# Nanobody variants against a Holdemania helix-turn-helix protein

The target is a DNA-binding helix-turn-helix protein from Holdemania.

Target sequence: MDYNQILAKRIQELCELKQISLEMLSQKARISERTLTRIVNGLYKNPGMATIFRIAYALDMTMAEFLDFPEINDYEFSEPGWEDPEL

Starting nanobody, numbered sequentially rather than by an antibody scheme: QLQLVESGGGLVQAGGSLRLSCTASGRDQIMGWFRQGPGKEREFVASIVWILGSTYYADSVKGRFTISRDNAKNTLYLQMNSLKSEDTAVYYCAKSDFYMGPGYLRSPRGFDVWGKGTRVTVSS

Structure prediction before any mutation:
């Protein structure tokens, strides 16, 4: 499972748990429905920290609470796409 | 493929079992089974979400039916046990490329592609 899918899984789990629609989440996070749908389906490559932060706060969570799950904390960012291109 | 192909329907005695299958292709975020009985509206039976790995069932089939997917064969299954006469219906396979929120996992609106259906008849 790649980074995009790990984030998508977390957001889907929280939407199911909290019964929040993607329309409401989009409004609270101030992210377009199109962009949020792509993020939630693992189709938006490398969502930025600010984007993840806004989603977490729209779910009534701190960033720490949102990131407190094993799949993200165990993910290895060692593939070439994560390397600094200036190295 | 552009279509869903169901199989496994037929005539079975009450208390018996059937296994429906549905071959799909492409990316699938949600797959599911719906049914339409004689004189009834099409109703939700079961669904499975790819990323979540979770399954959902109509109350009328919980404990009797099991939805599963074999990713190697791109095949969705519905194992139907302890069949009753009220399970008699045309069973439809359905899928969607996208998760659209909690309101779409048990609704026809959450599914974009539909099979032609396979008939299941449960005799007493």
């Amino acid at each position: 499972m790649d980074y995009n899918q790990i984030l998508a899984k977390r957001i889907q789990e929280l939407c199911e748990l909290k019964q929040i629609s993607l329309e409401m989440l989009s409004q609270k996070a101030r992210i377009s429905e199109r962009t949020l749908t792509r993020i939630v389906n693992g189709l938006y490559k490398n969502p930025g920290m600010a984007t993840i932060f806004r989603i977490a706060y729209a779910l009534d969570m701190t960033m720490a609470e949102f990131l407190d799950f094993p799949e993200i904390n165990d993910y290895e960012f060692s593939e070439p796409g994560w390397e600094d291109p200036e190295l | 493929q552009l279509q869903l192909v169901e199989s496994g329907g037929g005539l079975v005695q009450a208390g018996g079992s059937l296994r429906l299958s549905c071959t799909a292709s492409g990316r699938d975020q949600i797959m599911g089974w719906f049914r339409q009985g004689p004189g009834k509206e099409r109703e939700f039976v079961a669904s499975i979400v790819w990323i979540l790995g979770s399954t959902y069932y109509a109350d009328s089939v919980k404990g009797r039916f099991t939805i599963s997917r074999d990713n190697a064969k791109n095949t969705l299954y519905l194992q139907m046990n302890s069949l009753k006469s009220e399970d008699t219906a045309v069973y439809y396979c359905a899928k969607s490329d996208f998760y659209m929120g909690p309101g779409y996992l048990r609704s026809p609106r959450g599914f974009d592609v539909w099979g032609k259906g396979t008939r299941v008849t449960v005799s007493s």

All structures and binding outcomes described here are computational predictions, and none has been measured.

## Y99W

Binder Tyr99 packs against target Gln12, Glu16 and Val40, and hydrogen-bonds to Glu16 and, through the backbone, to Asn41. Y99W is predicted to leave the binder about as potent as the parent sequence, the best design so far, and is not kept.

Trp99 retains the backbone bond and loses the bond to target Glu16, but now reaches target Cys15 and Leu22. Binder Tyr56, Pro102 and Arg106 engage Glu16 instead. These contacts and the broader ring may offset the lost bond.

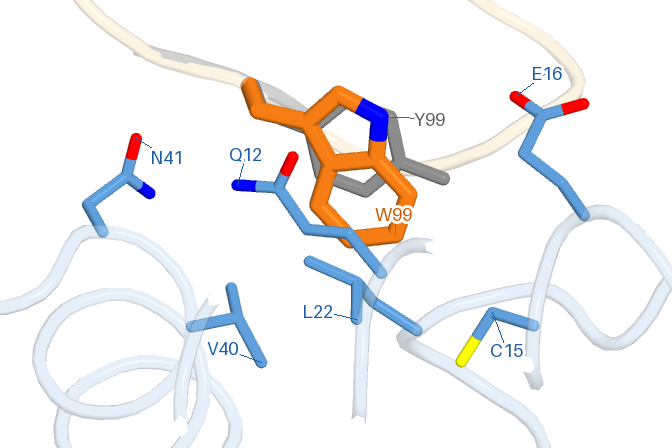
Y99W with target Gln12, Cys15, Glu16, Leu22, Val40 and Asn41, showing the old side chain in gray, the new one in orange and target residues in blue. Only one of the repeated predictions is pictured each time, with dashes for its possible hydrogen bonds; some don't hold up in repeat predictions, and the text doesn't count them.

## Y99F

This candidate removes the hydroxyl with which binder Tyr99 can hydrogen-bond to target Glu16. Predicted affinity after Y99F stands below that of the parent sequence, so tyrosine stays.

No reliable binding geometry emerges. Phenylalanine plausibly gives up the polar bond without supplying the extra surface that tryptophan offers.

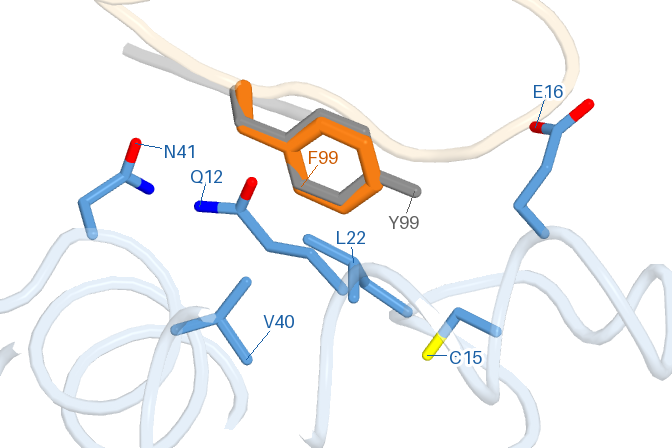
Y99F with target Gln12, Cys15, Glu16, Leu22, Val40 and Asn41.

## L52V and F98E

Binder Leu52 rests on target Gln12 and Glu13, and binder Phe98 on target Asn41 and Leu43. The computed outcome of L52V with F98E is essentially no change in target engagement, and the pair is set aside.

Val52 lies against target Lys9, while Glu98 only grazes target Thr37 and Asn41. Binder Gln29 gains a hydrogen bond to the Asn41 backbone. The mutations could each be neutral, or their effects could cancel.

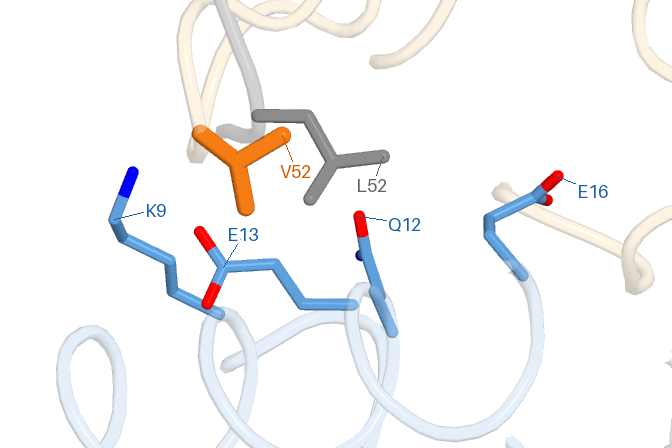
L52V with target Lys9, Gln12, Glu13 and Glu16.

## G103D

Binder Gly103 has no consistent contact with the target. In the G103D variant, predicted recognition is greatly improved, and this candidate becomes the parent sequence.

Asp103 merely brushes target Ser21. Elsewhere, binder Leu52 gains target Lys9, while target Glu16 acquires packing from binder Tyr56 and a salt bridge from binder Arg106. Since the direct contact is so slight, the benefit may come from replacing a flexible glycine and steadying the loop that carries Tyr99.

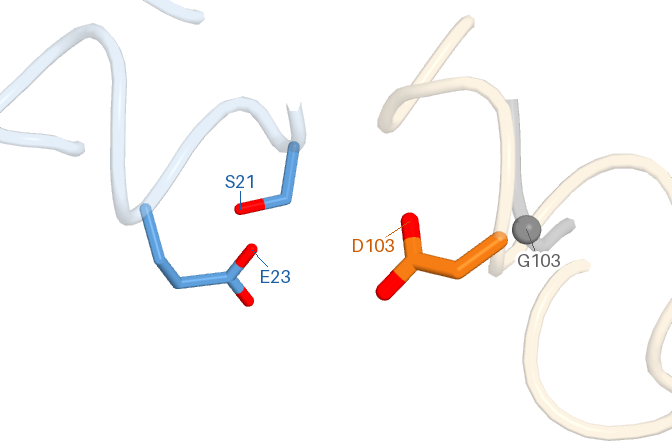
G103D with target Ser21 and Glu23.

## P102R

Binder Pro102 sits against target Cys15, Gln19 and Ile20, where a helix gives way to a loop. After P102R, the modelled affinity is much lower, and proline is retained.

The candidate cannot be placed on the target with confidence. Proline's compact ring probably both fits this patch and restrains the binder loop, roles that a long, flexible arginine would fill poorly.

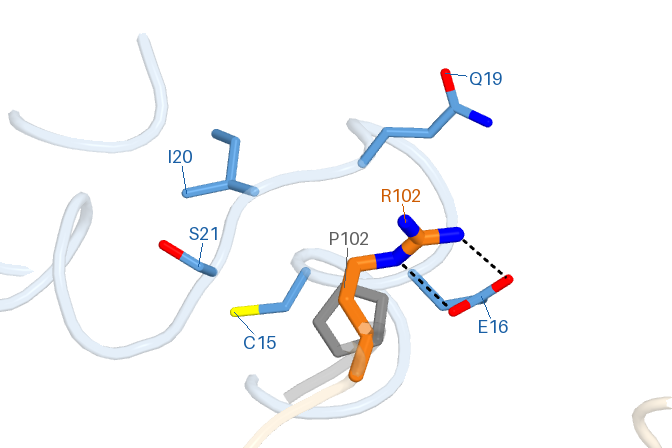
P102R with target Cys15, Glu16, Gln19, Ile20 and Ser21.

## L52V

In the parent sequence, binder Leu52 now touches target Lys9, Gln12 and Glu13. L52V alone is predicted to render the binder more potent, and it is carried forward with G103D.

Val52 keeps target Gln12 and Glu13. New hydrogen bonds link binder Gln29 to target Gln12, and binder Ser54 and Tyr56 to target Glu16. In exchange, Glu16 loses its Tyr56 packing and its salt bridge with binder Arg106, and binder Phe98 leaves target Asn41. The shorter side chain may let neighbouring polar groups settle closer to the helix.

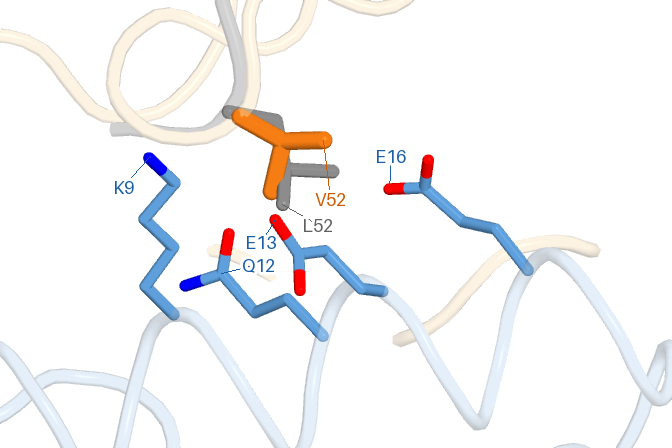
L52V with target Lys9, Gln12, Glu13 and Glu16.

## Y99H and L105H

Binder Tyr99 still contacts target Gln12, Glu16, Val40 and Asn41, and binder Leu105 also leans on Glu16. Computed affinity after Y99H and L105H stands far below that of the parent sequence, and both are dropped.

The model yields no dependable complex. Histidine's small polar ring may replace neither tyrosine's reach nor leucine's nonpolar surface, although the loss cannot be assigned to either mutation.

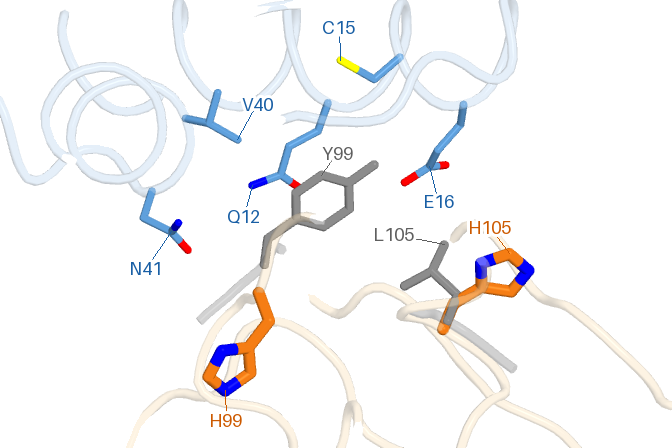
Y99H and L105H, laid onto the parent's pose, with target Gln12, Cys15, Glu16, Val40 and Asn41.

## I51G and F98N

Binder Ile51 packs against target Lys9 and Gln12, and binder Phe98 against target Leu43. The predicted outcome of I51G with F98N is a loss of engagement, so the parent sequence stands.

Gly51 hardly reaches target Lys9, and Asn98 only skims target Asn41 and Leu43. Binder Ser54 and Tyr56 replace Pro102 and Leu105 in packing against target Glu16, and Tyr56 bonds to target Gln19. Removing hydrophobic bulk likely costs more than this rearrangement returns, with each mutation's share unresolved.

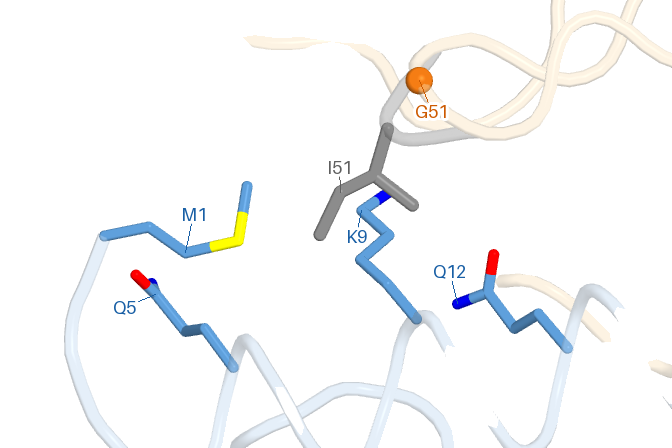
I51G with target Met1, Gln5, Lys9 and Gln12.

## F98E

This candidate changes only binder Phe98, whose ring lies on target Leu43. After F98E, the expected affinity is much lower, and the candidate is not adopted.

Glu98 meets target Asn41 instead. The hydrogen bonds from binder Gln29 and Ser54 disappear, as does the contact of binder Ile51 with target Lys9, although binder Val52, Tyr56 and Arg106 gain contacts. In this background, trading the ring for a charge appears to disturb the arrangement that came with L52V, which could explain why the two were neutral together.

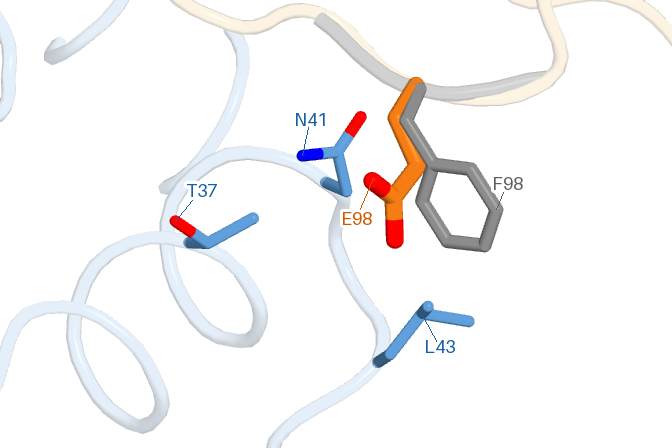
F98E with target Thr37, Asn41 and Leu43.

## Y56V and Y99K

Binder Tyr56 and Tyr99 both hydrogen-bond to target Glu16, and Tyr99 also contacts target Gln12, Val40 and Asn41. In the variant with Y56V and Y99K, modelled recognition is far poorer than in the parent sequence, and both tyrosines stay.

No trustworthy pose is obtained. Lysine could in principle pair with Glu16, but charge apparently cannot make up for removing both rings and their hydroxyls.

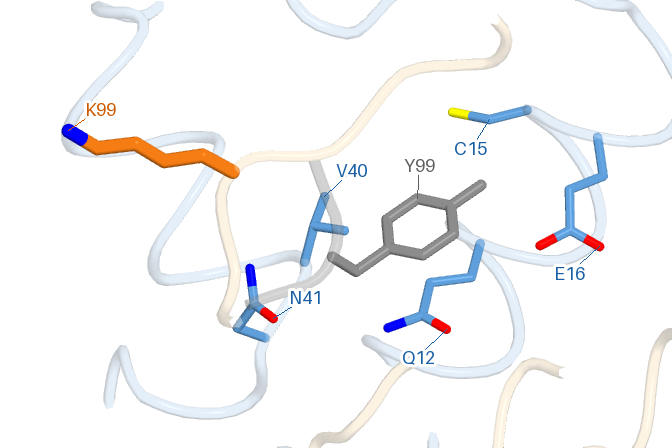
Y99K, laid onto the parent's pose, with target Gln12, Cys15, Glu16, Val40 and Asn41.

## V52E and F98Y

Binder Val52 touches target Gln12 and Glu13, while binder Phe98 touches target Leu43. V52E with F98Y is predicted to render the binder far less potent, and neither is kept.

The binding geometry is uncertain. A carboxylate at position 52 could be repelled by target Glu13, but an effect of the added hydroxyl at position 98 cannot be excluded.

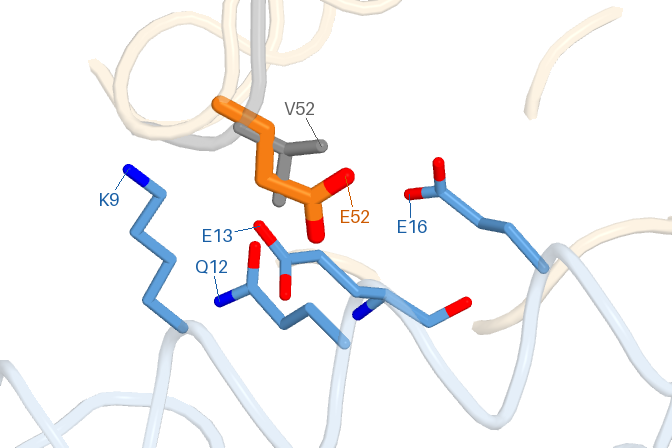
V52E, laid onto the parent's pose, with target Lys9, Gln12, Glu13 and Glu16.

## G53D

Binder Gly53 makes no stable target contact, though both its neighbours do. Predicted affinity after G53D stands far below that of the parent sequence, so glycine remains.

Asp53 also stays off the target, but nearby contacts shift. Binder Ile51 leaves target Lys9 and gains Gln5, binder Val52 trades target Gln12 for Lys9, and binder Gln29 loses its bond to Gln12. Glycine may permit a backbone turn that keeps this loop aligned with the helix.

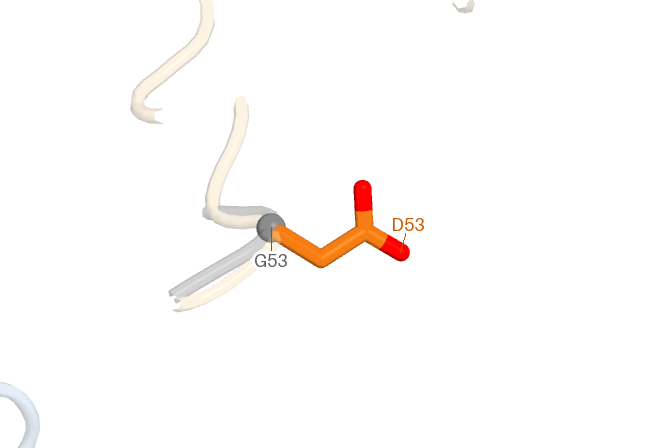
G53D, with the old binder laid onto the new pose and no target residue close enough to be drawn.

## I51V and F98S

Binder Ile51 covers target Lys9 and Gln12, and binder Phe98 covers target Leu43. The computed outcome of I51V with F98S is a large loss of engagement, and the parent sequence is unchanged.

Val51 makes only a glancing contact with target Gln5, as does Ser98 with target Asn41. Binder Gln29 and Ser54 lose their hydrogen bonds, and binder Val52 slides from target Gln12 to Lys9. Shrinking both side chains probably loosens the fit, though neither is tested separately.

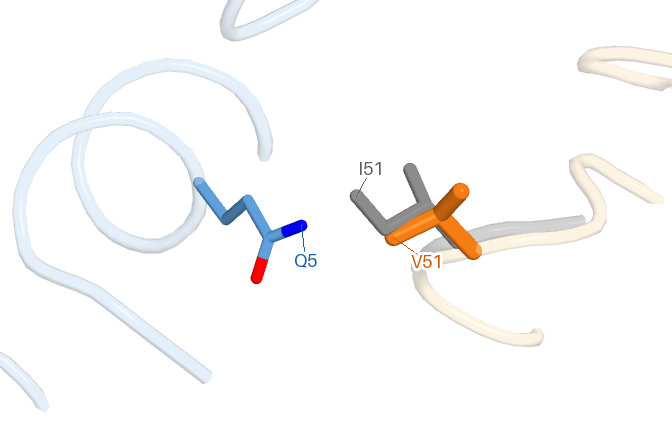
I51V, with the old binder laid onto the new pose, beside target Gln5.

## D28I and F98E

Binder Asp28 has no persistent target contact, and binder Phe98 rests on target Leu43. In the variant with D28I and F98E, predicted recognition is improved, and both mutations enter the parent sequence.

Ile28 likewise makes no lasting contact, while Glu98 packs against target Thr37. Binder Arg27 gains a hydrogen bond to the backbone of target Asn41. Binder Val49 and Ser54 now pack against target Glu16 in place of binder Pro102 and Leu105, and Ser54 loses its hydrogen bond.

Because F98E alone fares much worse on the same parent, D28I accounts for the reversal. Removing the aspartate may relieve repulsion with Glu98 or reposition the Arg27 loop. Whether D28I would help alongside Phe98 is unknown.

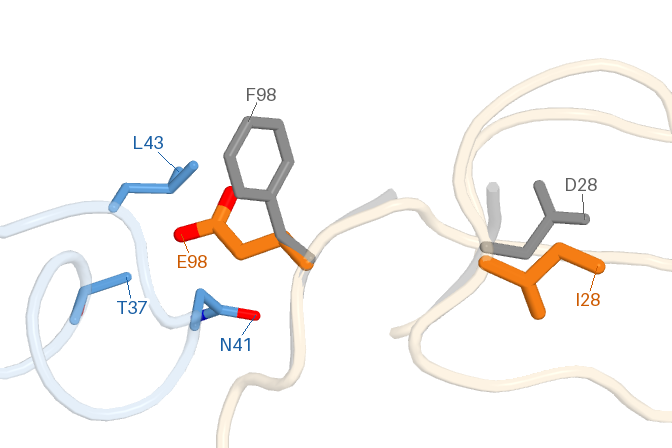
F98E and D28I with target Thr37, Asn41 and Leu43.

## Y56K

Binder Tyr56 now hydrogen-bonds to target Glu16 and Gln19 and packs against Glu16. After Y56K, the predicted affinity is about the same, and tyrosine is retained.

Lys56 forms a salt bridge with Glu16 and preserves the bond to Gln19. The ion pair seems to compensate for the ring, suggesting that this position mainly needs a donor long enough to reach both residues.

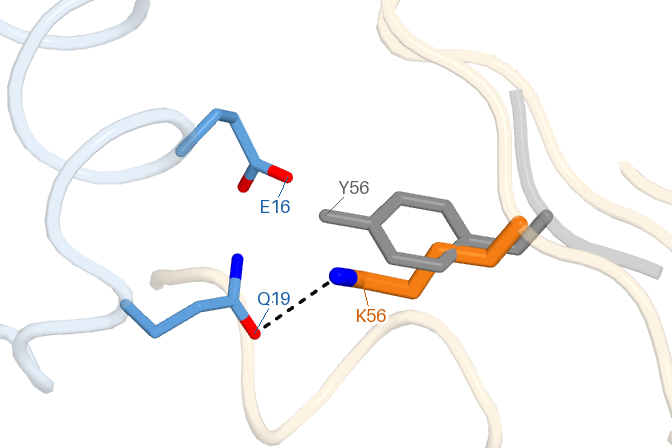
Y56K with target Glu16 and Gln19.

## R27S

Binder Arg27 bonds to the backbone of target Asn41 and lies against target Leu43. R27S is expected to leave the binder about equally potent, and it is not carried forward.

Ser27 loses both contacts. Meanwhile, binder Ser54 regains its bond to target Glu16 and binder Pro102 packs there again, while binder Tyr56 loses some contacts. Either the arginine contributes little or these shifts compensate for it.

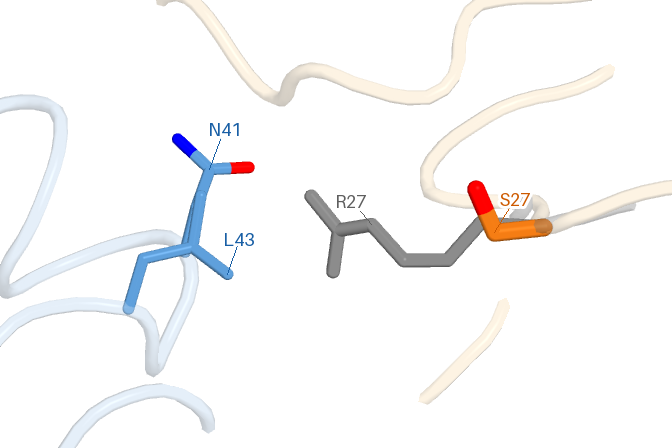
R27S with target Asn41 and Leu43.

## The resulting design and what the target favors

The best design overall carries D28I, L52V, F98E and G103D, and its predicted binding is far better than that of the starting nanobody.

Final sequence: QLQLVESGGGLVQAGGSLRLSCTASGRIQIMGWFRQGPGKEREFVASIVWIVGSTYYADSVKGRFTISRDNAKNTLYLQMNSLKSEDTAVYYCAKSDEYMGPDYLRSPRGFDVWGKGTRVTVSS

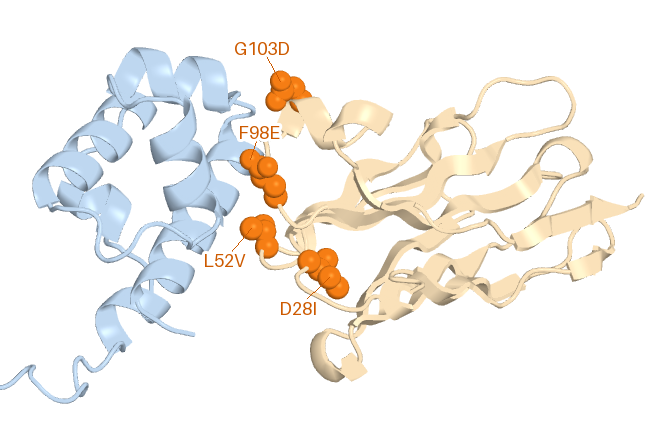
The whole final complex, with the target in pale blue, the binder in pale orange and side chains that differ from the start as orange spheres.

The confidently modelled interface centres on the target helix bearing Lys9, Gln12, Glu13 and Glu16. The predictions favor a large aromatic with a polar group at binder position 99, either tyrosine or tryptophan, and a long donor such as tyrosine or lysine at 56, facing target Glu16 and Gln19. They also favor nonpolar packing from binder Ile51 and the compact Val52 along the helix, where binder Gln29 adds a hydrogen bond, and from binder Pro102 against target Cys15, Gln19 and Ile20.

Binder positions with little direct contact matter too: glycine is preferred to aspartate at 53, but the reverse holds at 103. Glutamate at 98 is favored only together with Ile28, whereas position 27 tolerates serine.

The predictions argue against phenylalanine at 99 and arginine at 102. Histidine or lysine at 99, glutamate at 52 and smaller residues at both 51 and 98 also appear best avoided, although that evidence comes only from paired mutations.